Redesigning a minibinder against a Sphingomonas TetR regulator

The starting design is a helical minibinder of 87 residues, modelled against the helical surface of a TetR family transcriptional regulator from an unclassified Sphingomonas. The target chain shown may be just one domain of that protein.

Target: MHGEPSLSAPSTALVRRDVREELLEAASALMTERDTLDLSLIDIGERAGANTAMVKYYFGNKEGLFVALLERDAQHTLEQLLRLLSMTIDPAEKMRRHLNGMLRTYFHRPYINRLLLQVLHHQSQERRQEIVDRFTRPLTEAYRQLIDEGVAAGLFRPLDPMFLYFQAVGICEQLFSARILLPTVFKVEQFDRSQQERFIAQTIDIFMAGIARTPPSAAEARSKALAADR

Starting binder: MSNIRLGDMTLDELQEIVAERADARSTEIIDRLADASPSERDALARELARRLAPSPDEADRIADALRELSAISPRAVYDDFVILTPA

Co-folded model of the target and the binder:
């Protein structure tokens, strides 16, 4: 006889995590710790305190788990970017906050871009298009909207949104795809907090300087002032 | 992505507070919360709540909401807020 368990009385602020979410967190943690997507279902199950049958039950196979992880992470990122775009702050500040958020996300989950690309490469054409339509296309459209807002406000120079999307991801993400270079070339095992903050600040400064509309020269400013005076 | 209840406020309300009131120091605290040990987490959440709140009563409500959110996932505060905050 299979009975439905009744809800226990809540007496503490305990939030019950389900096994599905624990498996996603286990995969995320292992990808981060090992700097690889090459994980076995056994490893993920052991990390979550579950067996491989539970992974197969919730996700079908490893690729289904990767899609589910991508969907969770991409949904959060997209929702927060759209909320940022709706705020009443100038477009340059929106871009700075977006880059800041992207960089901090990569420090915590360095696998995200690799996960996206692996999922897209390993899907059927139809399934790939579904993922693109739900997550990738809205994300790139958000870039277009932000760029258009900044150009209209006179804050950004004219920019191709597709090029800038690749440039923003590239300048922010390359460190994480190439993390093996830190210990091997630069003799750095990992960034401490101070190094993380400096890297973030310098990356944002470089990027924002590159997209900013060039201020008028002193001669141009003087010429405009004389015209406005009549 | 429902409007999760966190004590006396919703996640959307908490995100709006963070987006409107966080400064660079608040962003640093949020980022530290993502990596915080259980023993550090309560102190960081209380400090963040005090920076976001105009009064001690609101700080208590924000701290409670942050604690409930952190209980969902060790990275929950980070995932929901850092994109919205200033560098």
């Amino acid at each position: 006889m299979h009975g439905e368990p009744s809800l226990s009385a809540p007496s503490t602020a305990l939030v019950r995590r389900d096994v599905r979410e624990e498996l996603l967190e286990a995969a995320s943690a292992l990808m981060t710790e090992r700097d690889t997507l090459d994980l076995s279902l056994i490893d993920i199950g052991e990390r979550a305190g579950a067996n491989t049958a539970m992974v197969k039950y919730y996700f079908g196979n490893k690729e289904g788990l990767f899609v589910a992880l991508l969907e969770r992470d991409a949904q959060h990122t997209l929702e927060q970017l759209l909320r940022l775009l709706s705020m009443t702050i100038d477009p340059a500040e929106k871009m700075r906050r977006h880059l800041n958020g992207m960089l901090r996300t990569y420090f915590h989950r360095p696998y995200i871009n690799r996960l996206l690309l692996q999922v897209l490469h390993h899907q059927s054409q139809e399934r790939r298009q579904e993922i693109v339509d739900r997550f990738t296309r809205p994300l790139t459209e958000a870039y277009r909207q932000l760029i258009d807002e900044g150009v209209a406000a006179g804050l950004f120079r004219p920019l191709d949104p597709m090029f800038l999307y690749f440039q923003a991801v590239g300048i922010c993400e390359q460190l994480f795809s190439a993390r093996i270079l830190l210990p091997t070339v630069f003799k750095v095992e990992q960034f401490d907090r101070s190094q993380q903050e400096r890297f973030i600040a310098q990356t944002i400064d470089i990027f924002m300087a590159g997209i900013a509309r060039t201020p008028p020269s002193a001669a141009e400013a003087r010429s405009k002032a004389l015209a406005a005076d009549r | 992505m429902s409007n999760i209840r966190l004590g006396d406020m919703t996640l959307d309300e908490l995100q709006e507070i963070v987006a409107e009131r966080a400064d660079a120091r608040s962003t640093e605290i949020i980022d530290r919360l993502a990596d915080a040990s259980p023993s550090e987490r309560d102190a960081l959440a209380r400090e963040l709540a005090r920076r976001l709140a105009p009064s001690p009563d609101e700080a208590d409500r924000i701290a409670d909401a942050l604690r409930e959110l952190s209980a969902i996932s060790p990275r929950a505060v980070y995932d929901d807020f850092v994109i919205l905050t200033p560098a």

The structures are all model-generated, and every effect on binding is predicted from them rather than measured.

The binder meets the target mainly through three helices. On helix 1, D12 and Q15 engage target R83, while A19 lies against target M87. On helix 2, T27, D31, A34 and D35 face target R104, H108 and R193. Binder R75, in a loop, also reaches target H108. Helix 5 then lays Y78, D79, V82, I83 and L84 across a stretch running from target R109 to Q80 and R83. Each round makes its swaps on the best design so far and is judged against it.

Round 1. The predicted outcome of D31->Q with R75->Y for engagement of the target is a loss. Binder D31 forms salt bridges with target R104 and R193 and a hydrogen bond to H108, while binder R75 rests on H108 and bonds to its backbone. The variant has no reliable placement, so its contacts are unknown. Neutral glutamine cannot form salt bridges, which is a plausible cost, but the tyrosine may contribute too. The starting design stays.

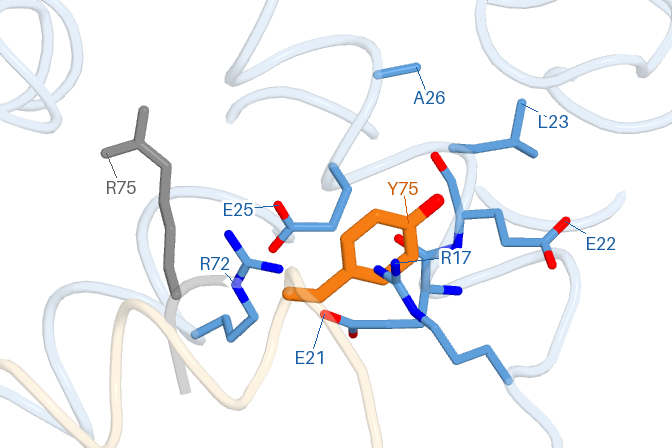
R75->Y, with the variant laid onto the earlier pose near target R17, E21 and E25; the old side chain is gray, the new one orange and the target's residues blue. Dashes in these pictures mark polar contacts in a single prediction; the text follows the consensus of the predictions, so the two can differ.

Round 2. For the D12->E and R75->K variant, the predicted binding affinity declines. Binder D12 pairs with target R83, and binder R75 holds the backbone of target H108. Both swaps preserve charge, yet the model cannot settle on a bound arrangement. Geometry may matter here, since glutamate reaches farther than aspartate and lysine lacks arginine's flat, branched tip. Neither swap is kept.

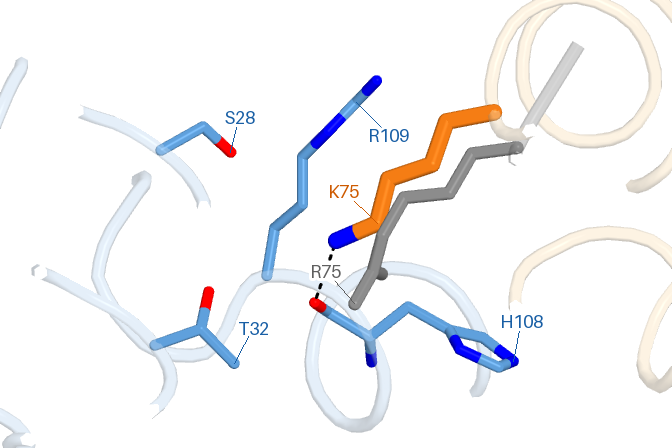
R75->K with target S28, T32, H108 and R109.

Round 3. The A19->N and P86->S variant is dropped, as it is predicted to bind the target worse. Binder A19 touches target M87 and makes a backbone hydrogen bond with R97, whereas binder P86 only grazes target E93, R97 and N100. The new pose is too uncertain to read. A polar amide may sit poorly beside methionine, or losing proline may loosen the binder's tail; this pair cannot distinguish the two.

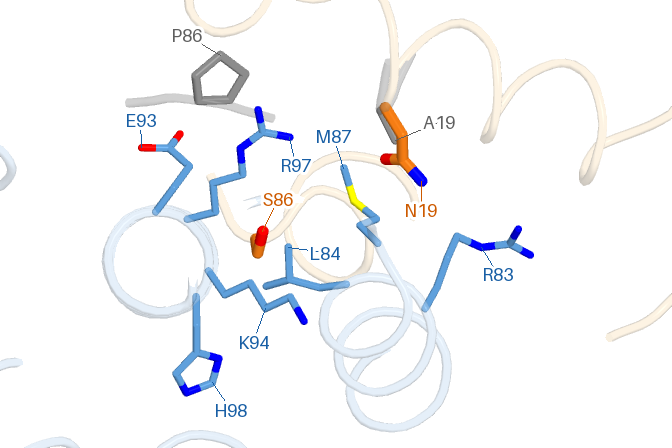
A19->N and P86->S, laid onto the earlier pose, with target R83, M87, E93 and R97.

Round 4. With D35->L and L84->F, predicted affinity is diminished versus the best design so far. Binder D35 hydrogen-bonds to target H108 and pairs with R193, and leucine can do neither. Binder L84 nestles against target R83 and L84, where a rigid ring might be harder to accommodate. Without a dependable model of this complex, both explanations remain guesses. The starting design stands.

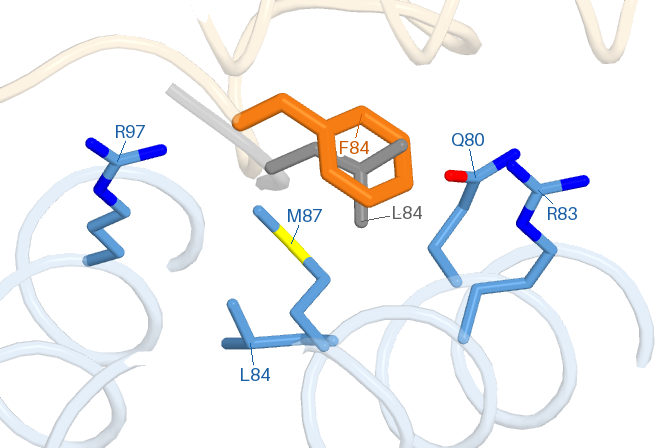
L84->F with target Q80, R83, L84, M87 and R97.

Round 5. The A19->T variant's predicted grip on the target is about as tight as before. Binder T19 keeps the contact with target M87 but loses the backbone hydrogen bond with R97. Elsewhere, binder Y78 gives up its packing against target T105 and its bond to that residue's backbone. Position 19 apparently tolerates a small neutral side chain that still offers a methyl group. With no gain, alanine stays.

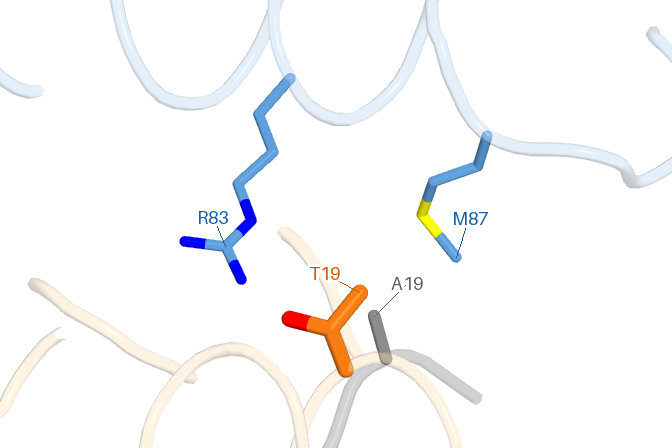
A19->T with target R83 and M87.

Round 6. The predicted outcome of Y78->H with I83->Y is an improvement in engagement. Binder I83 touched target Q80 and G101; tyrosine keeps these and extends to T77, H98 and M102. Binder H78 still leans on target R104 and H108, but loses Y78's hydrogen bonds to R104 and T105. Binder D35 also loses its bond to target H108. The larger ring at 83 probably fills the space between target helices better, helped by G101 having no side chain, although neither swap is tested alone. Both are carried forward.

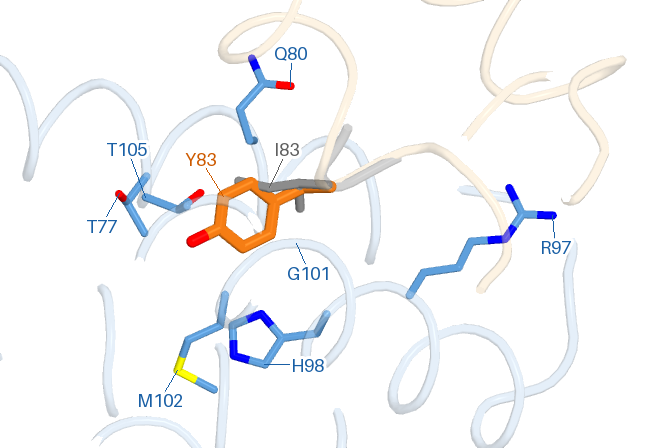
I83->Y with target T77, Q80, H98, G101 and M102.

Round 7. For the A19->D variant, the predicted binding affinity falls steeply. Alanine lay against target M87, and with aspartate the binder no longer finds a convincing position. Although target R83 and R97 are close, this spot seems to suit nonpolar contact, and covering a carboxylate costs it favorable contact with water. That reading fits the tolerated threonine and the setback with the asparagine pair. A19 is retained.

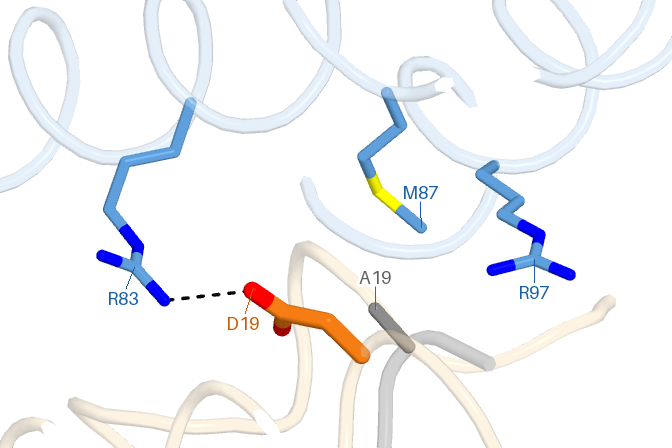
A19->D with target R83, M87 and R97.

Round 8. The D80->N variant is a keeper, predicted to bind the target better. Binder D80 only brushed target H76 and Q80, whereas N80 hydrogen-bonds to H76. Neighboring binder D79 and V82 gain backbone hydrogen bonds with target Q80. On the other side of the ledger, D79 moves near the like-charged target E25, and binder R75 loses a bond to target S28. Replacing a charge with a similarly sized amide, which both donates and accepts hydrogen bonds, may help helix 5 settle against the target.

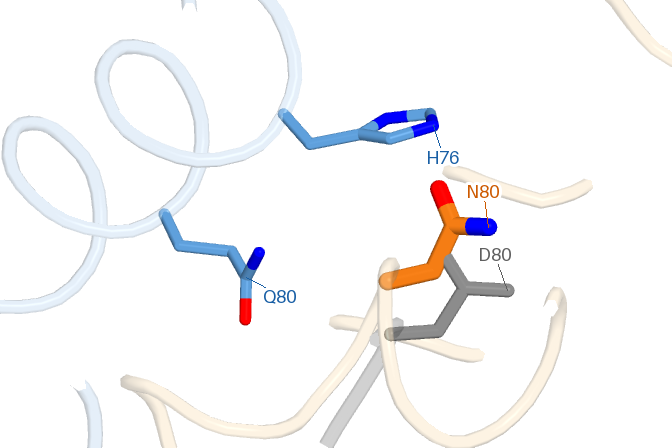
D80->N with target H76 and Q80.

Round 9. With L66->M, predicted affinity stays about level with the best design so far. Neither leucine nor methionine at this position on binder helix 4 makes lasting contact with the target. Binder D79 is no longer close to target E25, but that brings no evident benefit. A modest result is unsurprising for an exchange of similar hydrophobic residues away from the interface, and L66 stays.

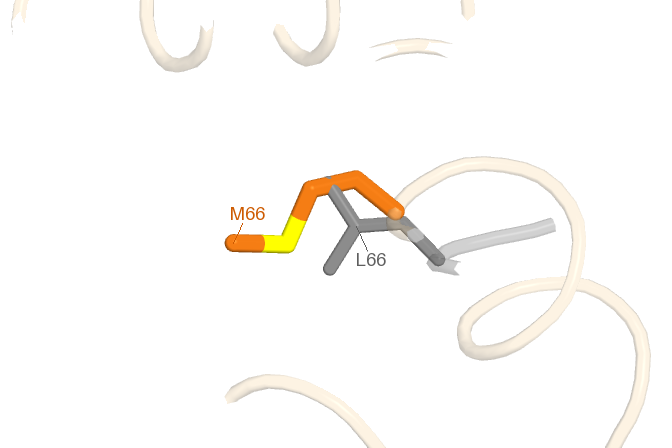
L66->M, with no target residue close enough to be drawn.

Round 10. The Q15->N and D31->G variant's predicted grip is much looser than before. Binder Q15 rests against target R83. Binder D31 bridges target R104 and R193, and by now hydrogen-bonds to both H108 and Q196. No trustworthy pose emerges for the variant. Glycine removes the carboxylate and tends to destabilize helices, while asparagine shortens the reach toward R83. Together with round 1, this suggests that D31 matters, though each time a second swap accompanies it. Both swaps are discarded.

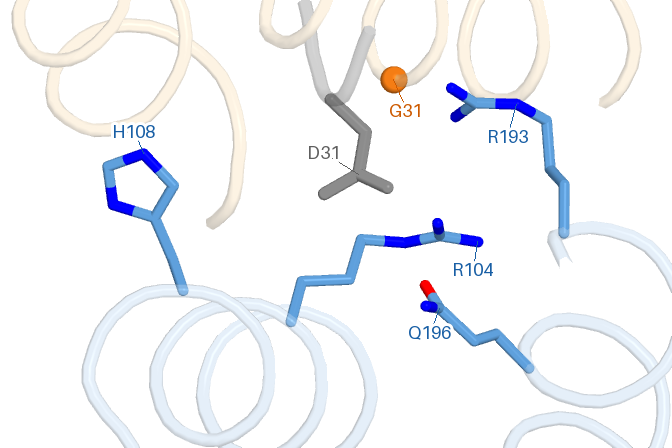
D31->G with target R104, H108, R193 and Q196.

Round 11. The predicted outcome of A45->Q for engagement of the target is an improvement. This position on binder helix 3 has no persistent contact with the target before or after, so the contacts do not explain the gain. Q45 is carried forward.

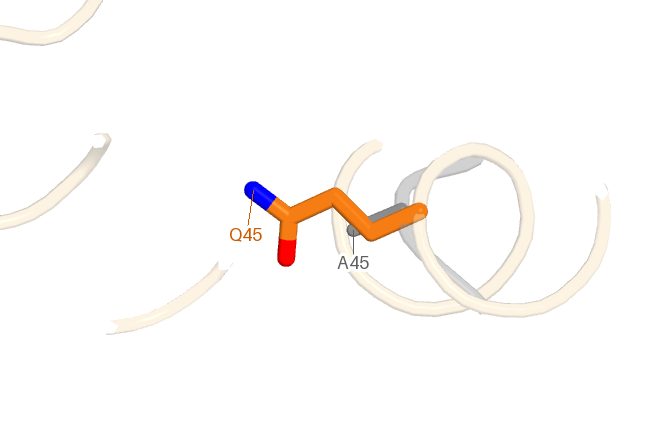
A45->Q, with no target residue near enough to show.

Round 12. For the I30->V and I72->Q variant, the predicted binding affinity improves. Binder position 30 stays off the interface. Binder I72 skimmed target R17 and E21, and Q72 skims only E21. Elsewhere, binder A87 comes to rest on target R96, while binder R32 approaches the like-charged target R193. Glutamine may suit this charged rim better than isoleucine, but the contacts explain little and the credit cannot be divided. Both swaps are kept.

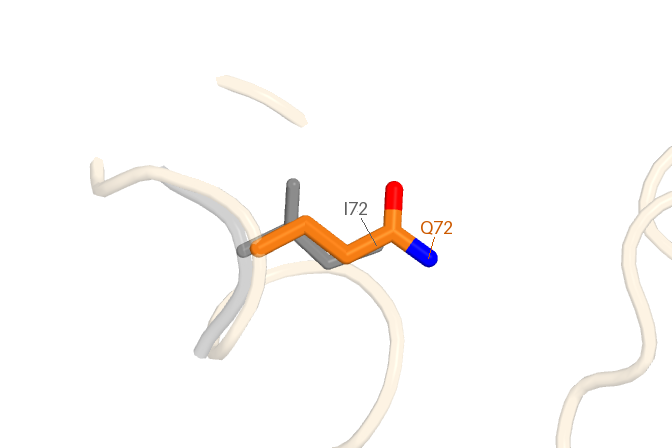
I72->Q, with no target residue within drawing range.

Round 13. The Q15->E and N80->S variant is predicted to bind worse and is dropped. Binder E15 replaces packing against target R83 with a salt bridge. Binder N80, which by now only lightly touches target H76 and Q80, becomes a serine that just reaches Q80. Binder D79 loses its contact with target H76 and its backbone bond with Q80, and binder R75 loses its bond to the target H108 backbone. Helix 5 may be less well seated, though either swap could be responsible. A new salt bridge does not guarantee a better interface.

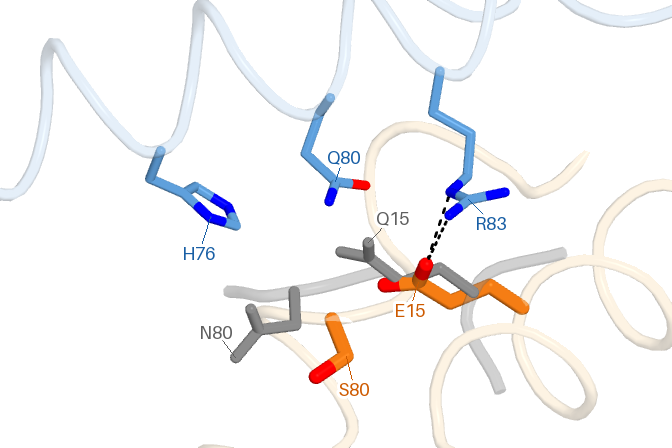
Q15->E and N80->S with target H76, Q80 and R83.

Round 14. With A34->L, predicted affinity is diminished. Binder L34 sits against target H108 just as alanine did, adding no new partner. Binder D35 trades its hydrogen bond to H108, which had reappeared, for a salt bridge with target R193. Binder R75 gains contact with target R109, and binder A87 leaves target R96. The extra bulk probably nudges helix 2 out of a close fit, so A34 stays.

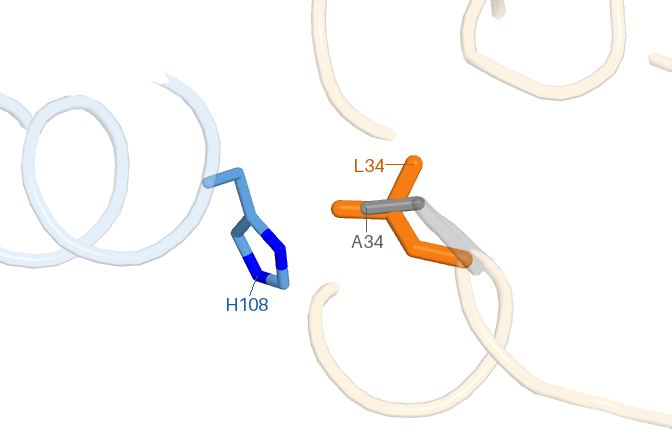
A34->L with target H108.

Round 15. The N3->D variant's predicted grip is essentially unchanged. Position 3 lies in the binder's N-terminal loop and makes no regular contact with the target in either form. Binder R32 moves away from target R193 without a clear payoff. The added negative charge seems too remote to matter, and the swap is not kept.

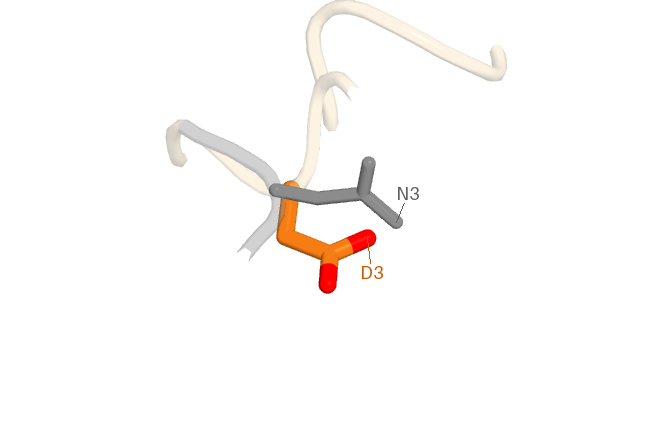
N3->D, with no target residue close enough to appear.

Round 16. The predicted outcome of E28->D with R75->S is no real change in engagement. Binder E28 had no steady partner, while D28 lies near the like-charged target E197. Binder S75 gives up arginine's packing and backbone bond at target H108, but hydrogen-bonds to R109, which the arginine's charge opposed. Binder D31 and D35 lose hydrogen bonds to H108. Gains and losses may cancel, and arginine at 75 appears dispensable in this setting, so rounds 1 and 2 cannot simply be blamed on its removal. Neither swap is adopted.

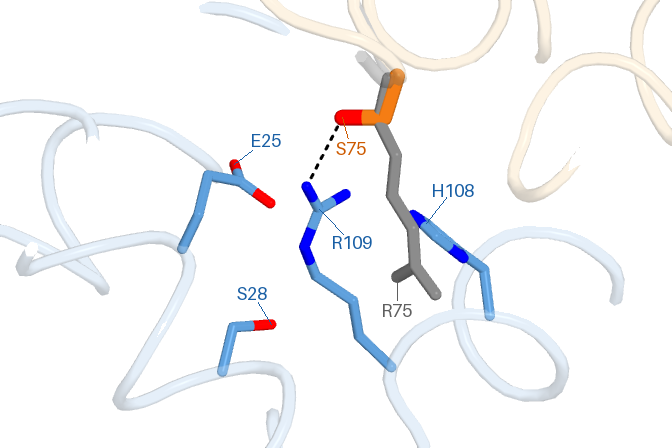
R75->S with target E25, S28, H108 and R109.

The best design overall comes from round 12 and carries I30->V, A45->Q, I72->Q, Y78->H, D80->N and I83->Y. It is predicted to bind far better than the start, and its interface is modelled with confidence.

Final binder: MSNIRLGDMTLDELQEIVAERADARSTEIVDRLADASPSERDALQRELARRLAPSPDEADRIADALRELSAQSPRAVHDNFVYLTPA

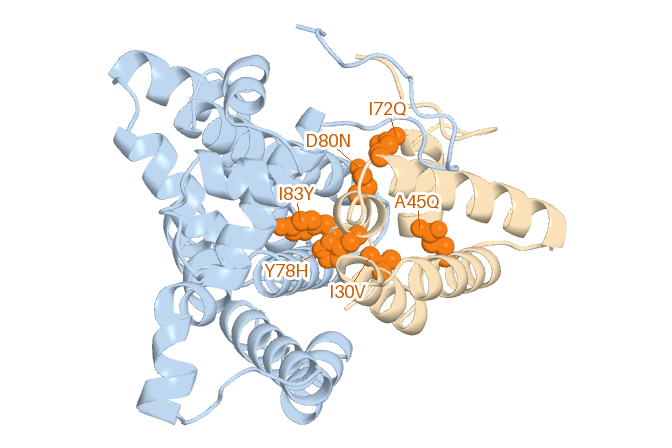
The whole final complex, with the target pale blue, the binder pale orange and side chains that differ from the start as orange spheres.

On this target, the predictions favor an aromatic side chain at binder position 83, reaching across target G101 to T77, H98 and M102; tyrosine does this, with histidine at 78 against target H108. They favor a neutral amide at binder 80, in a helix 5 whose backbone hydrogen-bonds with target Q80, and the best design keeps nonpolar V82 and L84 alongside. Binder aspartates meet the target's arginines: D12 at R83, D79 at R109, and D31 between R104 and R193, with D35 bonding to H108 nearby. The case for keeping these rests on their contacts and, except for D79, on paired swaps.

The predictions also favor small, uncharged residues where the binder's helices come close, with alanine or threonine at 19 against target M87 and alanine at 34 against target H108. The clearest things to avoid are a carboxylate at 19 and leucine's bulk at 34, and removing the carboxylate at 31 looks risky. Position 75 appears more negotiable, and the gains that come with V30, Q45 and Q72 have no clear explanation at the interface.